User: How can a small helical protein grip a surface that mixes greasy side chains, polar loops and positive charges? The target is ArsD, the bacterial arsenical resistance operon repressor, and the binder is a 77-residue minibinder.

Target sequence: MKIEFYEPAMCCTTGLCGPSVDERLVRLNEDLRRLQAEEPGITVERYAINQRPFKFRDNADVYKLVTANGKKILPVTTVDGKVVKTRNYPSYDEMRAELDRGTHES

Starting binder: SSDLERFRRDFAKLKPEDKRFVRYMLRLVLERPEDLIREAGGDERARRRARRAARAMTRQFIRAFLAHAEAVRRAAQ

This is the structural model for those sequences.
Amino acid sequence: MKIEFYEPAMCCTTGLCGPSVDERLVRLNEDLRRLQAEEPGITVERYAINQRPFKFRDNADVYKLVTANGKKILPVTTVDGKVVKTRNYPSYDEMRAELDRGTHES
Amino acid sequence: SSDLERFRRDFAKLKPEDKRFVRYMLRLVLERPEDLIREAGGDERARRRARRAARAMTRQFIRAFLAHAEAVRRAAQ
Repeated sequence: MKIEFYEPAMCCTTGLCGPSVDERLVRLNEDLRRLQAEEPGITVERYAINQRPFKFRDNADVYKLVTANGKKILPVTTVDGKVVKTRNYPSYDEMRAELDRGTHES
Repeated sequence: SSDLERFRRDFAKLKPEDKRFVRYMLRLVLERPEDLIREAGGDERARRRARRAARAMTRQFIRAFLAHAEAVRRAAQ
């Protein structure tokens, strides 16, 4: 199972190296660390526009959302290529629910 | 700089659809630096940090583009 984050421009991969601390990114990084430790079979990838711009074109649904809405649609989260959240990061509980749902639906 | 010259050269060779994509993605990259500078307000140290971060984000985008263009050229050979 693969969770992918499509994110606005960041100066590093975690987003925590900018001029101020973004508490949403601190919480996300902690939640992801927890989730990956609990579920070592998952893949988590993060694509900031300035670091992985071509990933945005590789998912047609993501690209359409970005072109229709602009940067305000970011962050966008996909699970196995399917958009599950826009405009905000998913919580730990939301990501856990997506993982559990994927197991029952596959 | 030489990265910017390579960027312009490789960008000029793109098909119209690919030019539109790259131009749009770069526009979204540049909007984030503007926000960071605005958020710093009148704090000169914060503004200098925001400008440095902004330049780094733009350089990273240019490098990501050049790496992709090189990979495409290598795959075509």

Model: The structures here are all computed, so every effect on binding is a prediction too. The binder starts with helices 2 and 3 against the site. Helix 2 covers the target's I49 and Y63 and forms salt bridges with its R57 and K71. Helix 3 runs from the target's loop at A9 to C11, past N50, to P53 and F54. Each variant is compared with the working design, the best one so far.

User: Where does the binder swap A56→L land relative to the starting design?

Model: Above it in predicted binding, so it becomes the working design. Alanine on helix 3 makes no lasting contact, while leucine reaches the target's C11. That extra nonpolar contact may contribute, though the link is only an inference.

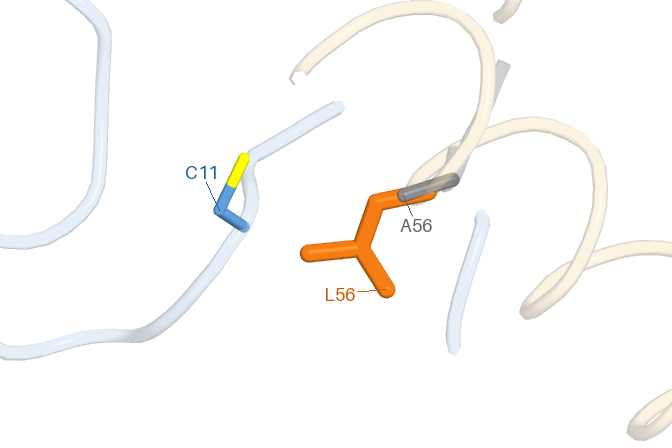
A56→L beside the target's C11, with the old side chain gray, the new one orange and target residues blue. Here and below, any dashes link polar atoms that lie close in one sampled model; some don't hold up in repeat predictions, and the text doesn't count them.

User: Judge A50→E: does binding drop?

Model: No, it is predicted to hold steady, and A50 stays. Neither side chain at this helix 3 position engages the target. The salt bridge from binder D35 to target K71 disappears without evident cost.

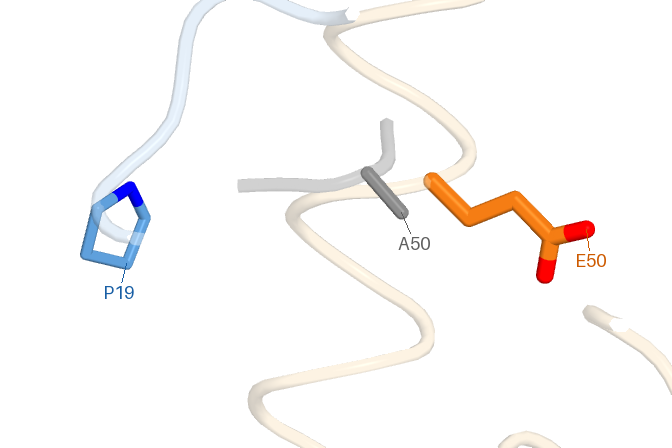
A50→E, with the target's P19.

User: Summarise the binding consequence of H68→F.

Model: Greatly reduced predicted binding, so H68 stays. Both rings lie against the target's F54 from helix 3, so the contacts don't explain the loss. Histidine's polar nitrogens may suit a spot near the target's R57 better than pure hydrocarbon does.

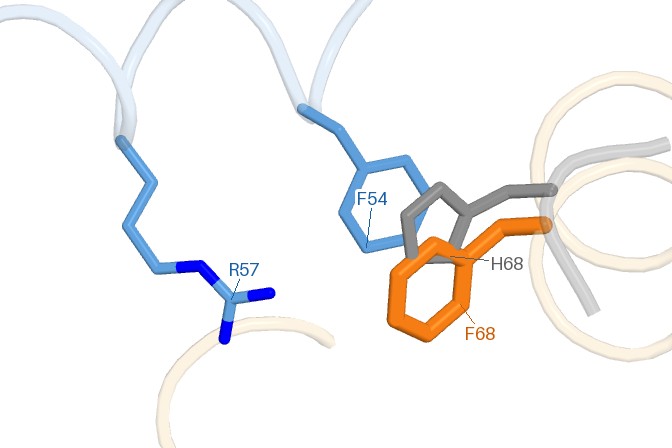
H68→F, with the target's F54 and R57.

User: Does H68→L help or hurt?

Model: It hurts predicted binding badly and is set aside. Leucine also meets the target's F54, while binder R49 loses contact with target P19. With both nonpolar replacements faring poorly, simply covering F54 seems insufficient here.

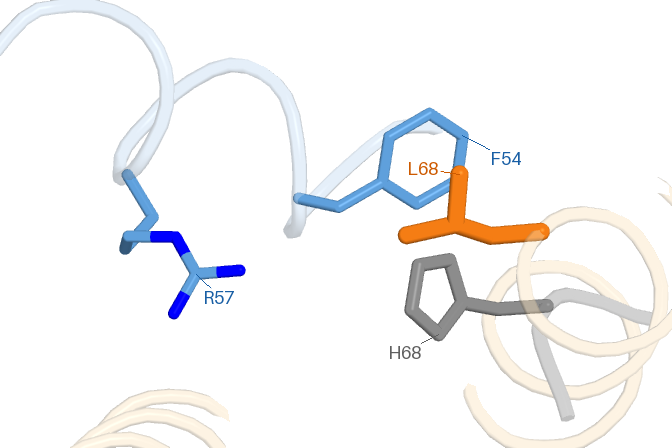
H68→L, with the target's F54 and R57.

User: Where does Q60→A land against the working design?

Model: On par in the predictions, so Q60 remains. On helix 3, glutamine hydrogen-bonds to the target's N50 and the backbone of C11, whereas alanine only grazes N50 and Q51. Nearby contacts shuffle, and the backbone of binder M57 gains a hydrogen bond to N50, which may compensate.

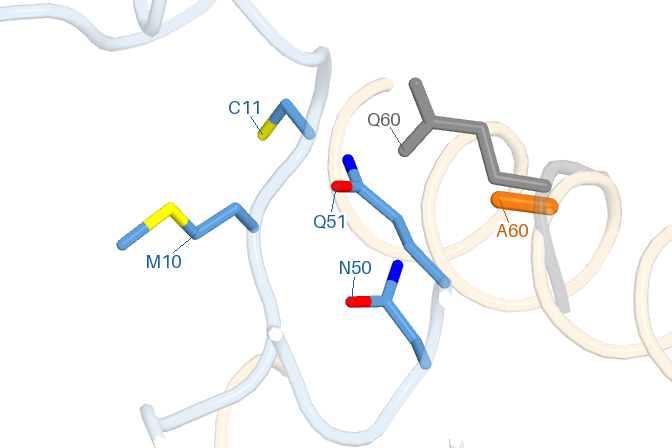
Q60→A, with the target's M10, C11, N50 and Q51.

User: Does binding drop with F61→S?

Model: Yes, predicted binding drops steeply, and F61 stays. This helix 3 phenylalanine rests against the target's N50 and P53 and makes a backbone-to-backbone hydrogen bond with N50. With serine, the binder cannot be placed reliably, so its new contacts are unknown. The ring plausibly helps seat the whole helix.

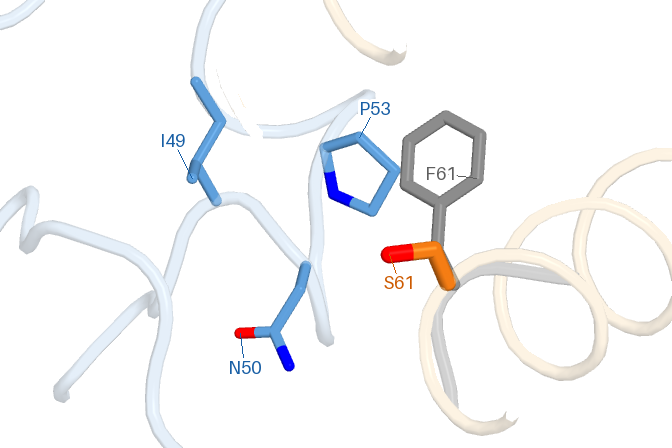
F61→S, with the target's I49, N50 and P53.

User: What is the binding consequence of A50→M?

Model: Predicted binding is unaltered, so alanine stays. Methionine reaches just far enough to brush the target's L16. Binder M57 also picks up L16, but Q60 loses its hydrogen bond to the target's C11 backbone, and V22 leaves target F54. Position 50 looks too peripheral to matter much.

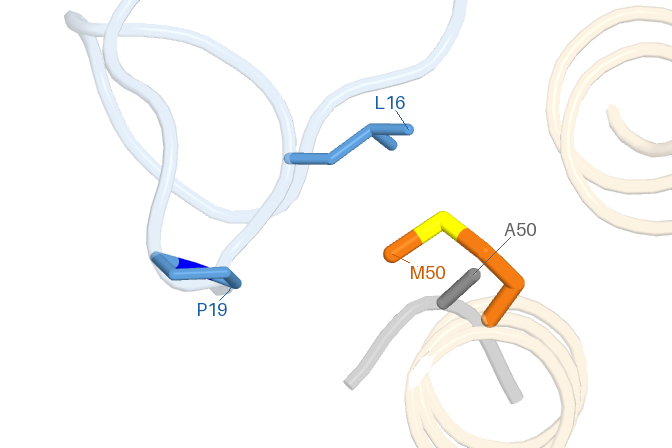
A50→M, with the target's L16 and P19.

User: Does R32→E help or hurt?

Model: It helps predicted binding and joins the working design. Arginine on helix 2 only skims the target's A9. Glutamate settles against P8, A9 and K71 and forms a salt bridge with that lysine. Replacing a like charge with an opposite one near K71 is the likely benefit.

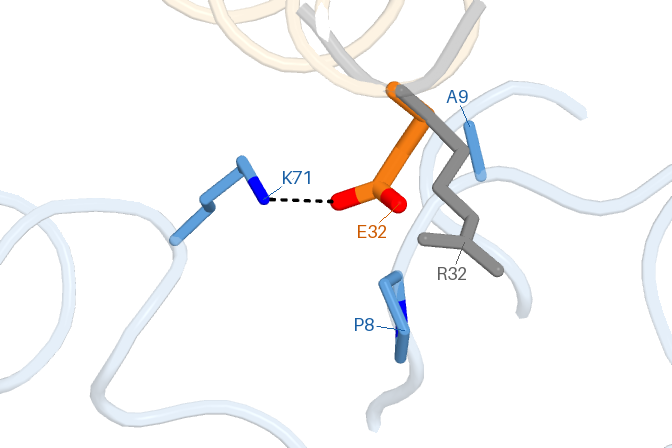
R32→E, with the target's P8, A9 and K71.

User: Where does L28→D land?

Model: Far below the working design in predicted binding, so L28 stays. Leucine on helix 2 covers the target's I49 and G70. Aspartate touches I49 and K71 but forms no salt bridge, and binder V29 loses hold of the target's A9 and I49. Pressing an unpaired charge against a hydrophobic side chain probably costs too much lost hydration.

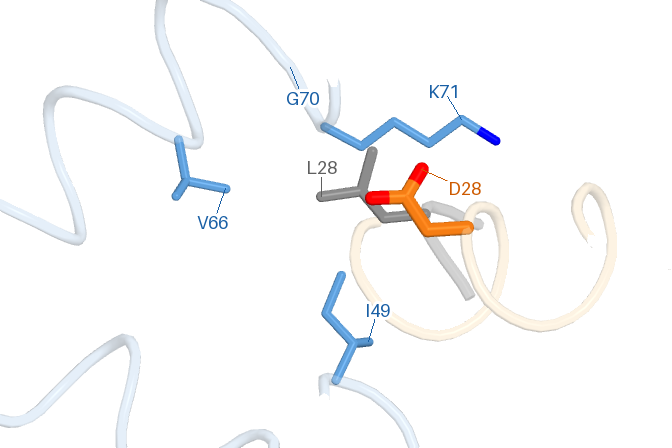
L28→D, with the target's I49, V66, G70 and K71.

User: Judge M25→F: does binding drop?

Model: No, it holds steady in the predictions, and M25 is kept. Methionine on helix 2 touches the target's I49 and P53; phenylalanine keeps I49 and reaches F56, Y63 and V66. Binder Y24 loses its packing against V66, so the ring may largely redistribute contact. Binder H68 also gains a hydrogen bond to target R57, with no net benefit.

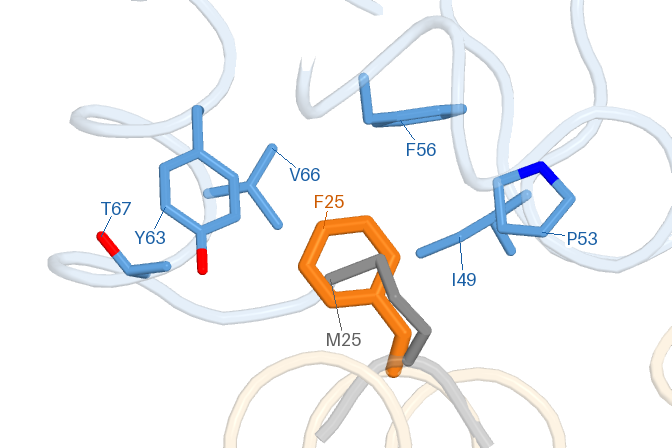
M25→F, with the target's I49, P53, F56, Y63, V66 and T67.

User: Summarise what P33→N does to binding.

Model: Enhanced predicted binding, and the swap is carried forward. Neither residue holds a contact with the target, so the effect appears indirect. Proline restricts the backbone and lacks an amide hydrogen, and replacing it may let helix 2 settle differently. Consistent with that, binder F21, V22 and L36 gain contacts with the target's P53, F54 and P19 respectively, though M57 loses N50.

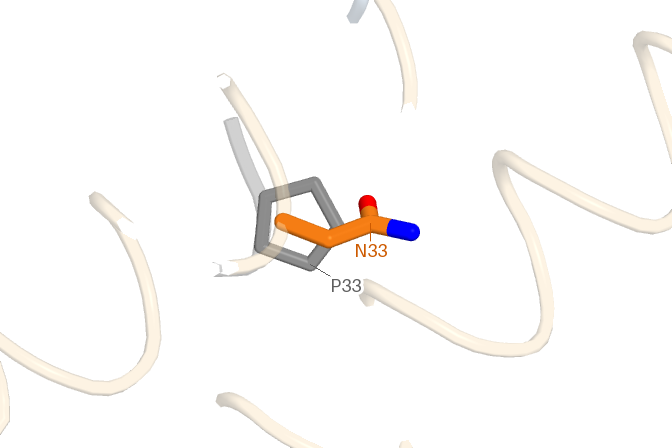
P33→N, with no target residue close enough to draw.

User: Does going back with L56→A help or hurt?

Model: Neither, by prediction, so L56 remains. The contact with the target's C11 vanishes at no clear cost. Leucine's earlier advantage may depend on the rest of the design, or may never have come from that contact.

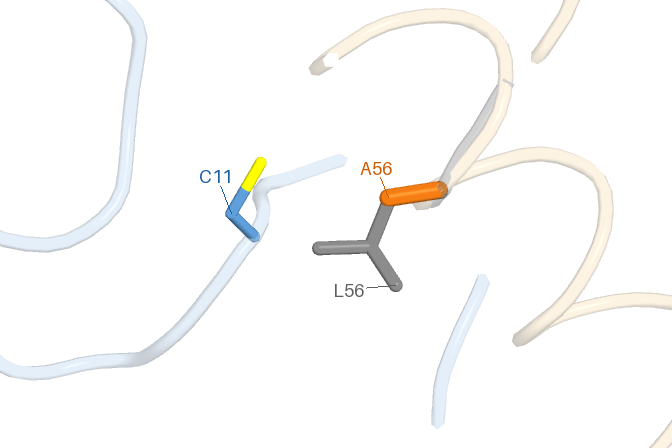
L56→A, with the target's C11.

User: Where does F65→Y land?

Model: Level with the working design in predicted binding, so F65 stays. Either ring on helix 3 leans on the target's F54, and the added hydroxyl finds no hydrogen-bond partner on the target.

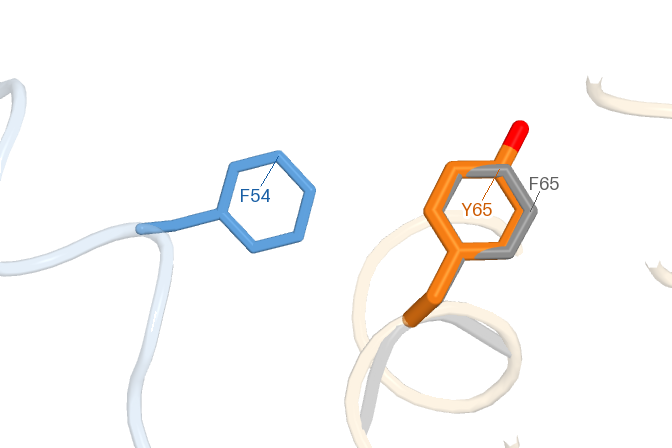
F65→Y, with the target's F54.

User: Does binding fall with M57→I?

Model: No, it is expected to hold, and M57 is retained. Both hydrophobic side chains fit between helix 3 and the target's A9, M10 and C11. Isoleucine adds contact with N50, including a hydrogen bond from its backbone, without a clear gain.

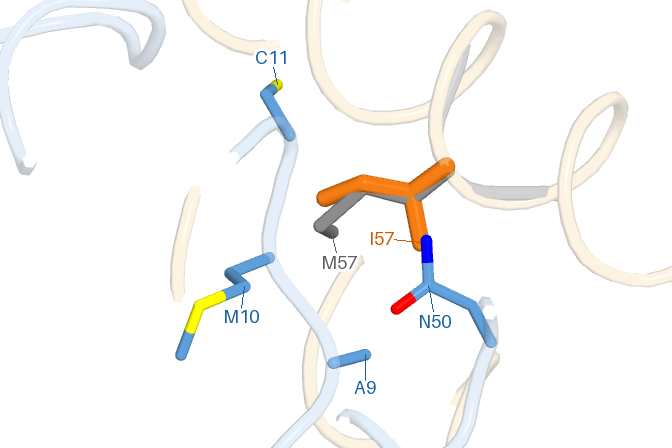
M57→I, with the target's A9, M10, C11 and N50.

User: What is the consequence of E31→L?

Model: Unaltered predicted binding, so E31 stays. On helix 2, glutamate lies along the target's K71 without forming a salt bridge, and leucine does likewise. The charge seems dispensable, perhaps because binder E32 already pairs with that lysine.

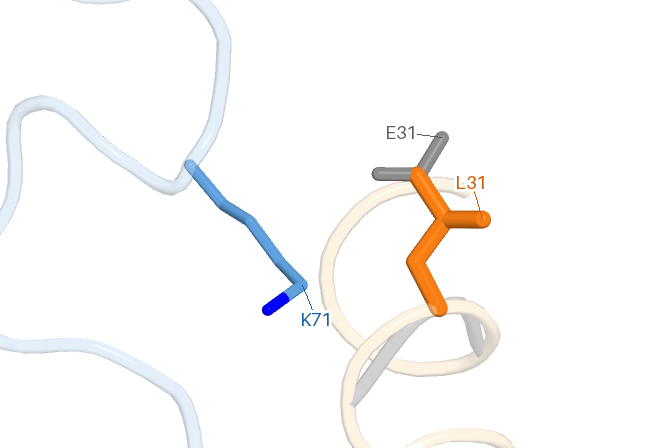
E31→L, with the target's K71.

User: Does V29→Y help or hurt?

Model: It hurts predicted binding, so V29 stays. Valine on helix 2 nestles among the target's A9, I49 and N50. Tyrosine keeps A9 and N50 but loses I49, as does binder L28, although binder F61 picks it up. The ring is probably too bulky and displaces the surrounding packing.

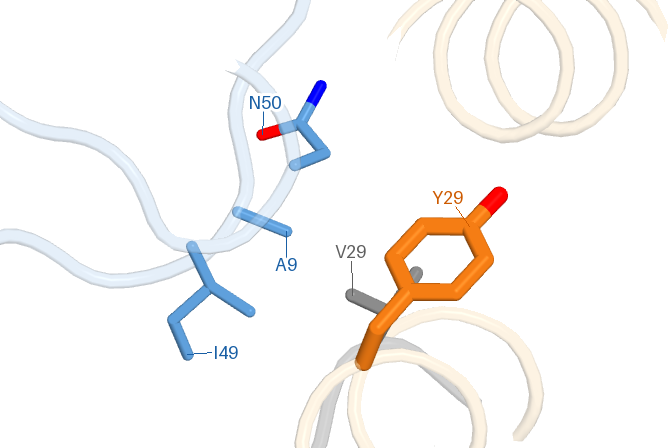
V29→Y, with the target's A9, I49 and N50.

User: Where does Y24→F land?

Model: On par in predicted binding, and Y24 is kept. The helix 2 tyrosine hydrogen-bonds to the backbone of the target's V66 and rests on V66 and T67. Phenylalanine gives up that bond, keeps the packing and adds Y63, suggesting that the ring can do the job alone.

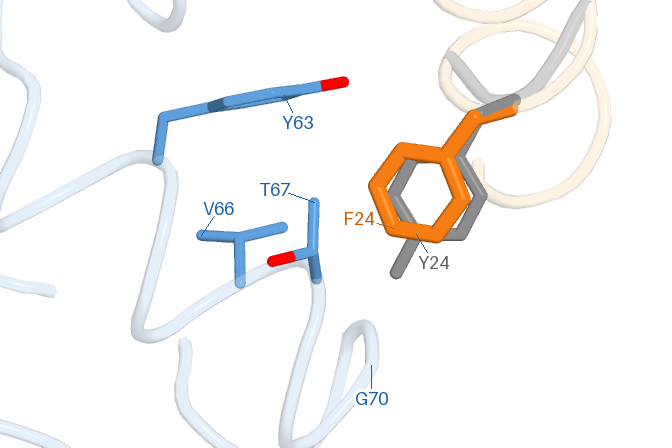
Y24→F, with the target's Y63, V66, T67 and G70.

User: Judge D18→S: does binding drop?

Model: No, it is predicted to hold steady, and D18 stays. Aspartate on helix 2 forms a salt bridge with the target's R57, which serine hardly reaches. Water may compete well for this pair, leaving it little net value.

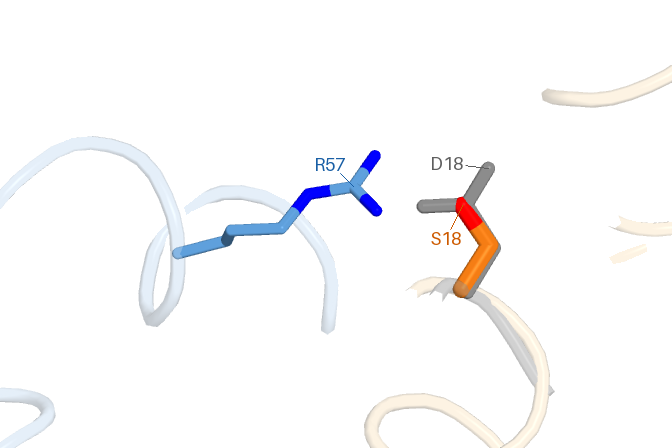
D18→S, with the target's R57.

User: Which design is best overall?

Model: The one carrying A56→L + R32→E + P33→N. Its predicted binding is far better than the starting design's, and its interface is modelled with confidence.

Final binder: SSDLERFRRDFAKLKPEDKRFVRYMLRLVLEENEDLIREAGGDERARRRARRAARLMTRQFIRAFLAHAEAVRRAAQ

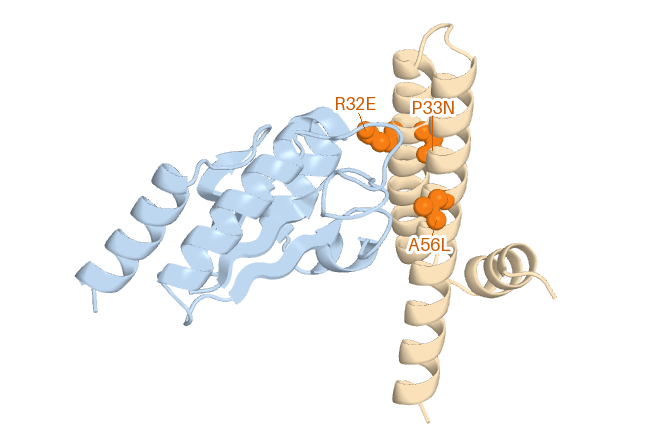
The whole final complex, with the target pale blue, the binder pale orange and side chains that differ from the start as orange spheres.

User: So what does this target want from a binder?

Model: The predictions favor a well-fitted hydrophobic core: leucine at binder position 28 against the target's I49, a compact valine at 29 among A9, I49 and N50, and phenylalanine at 61 over N50 and P53. They also favor histidine at 68 beside the target's F54, glutamate at 32 to pair with K71, and asparagine over proline at 33. Leucine at 56 has mixed support.

There is more freedom in the binder's other packing positions, with either aromatic tried at 24 and 65 and either hydrophobe at 25 and 57. Position 50 tolerates varied side chains, and the polar groups at 18, 31 and 60 each look dispensable when removed singly. The predictions argue against aspartate at 28, a bulky ring at 29, a small polar residue at 61 and a purely nonpolar side chain at 68.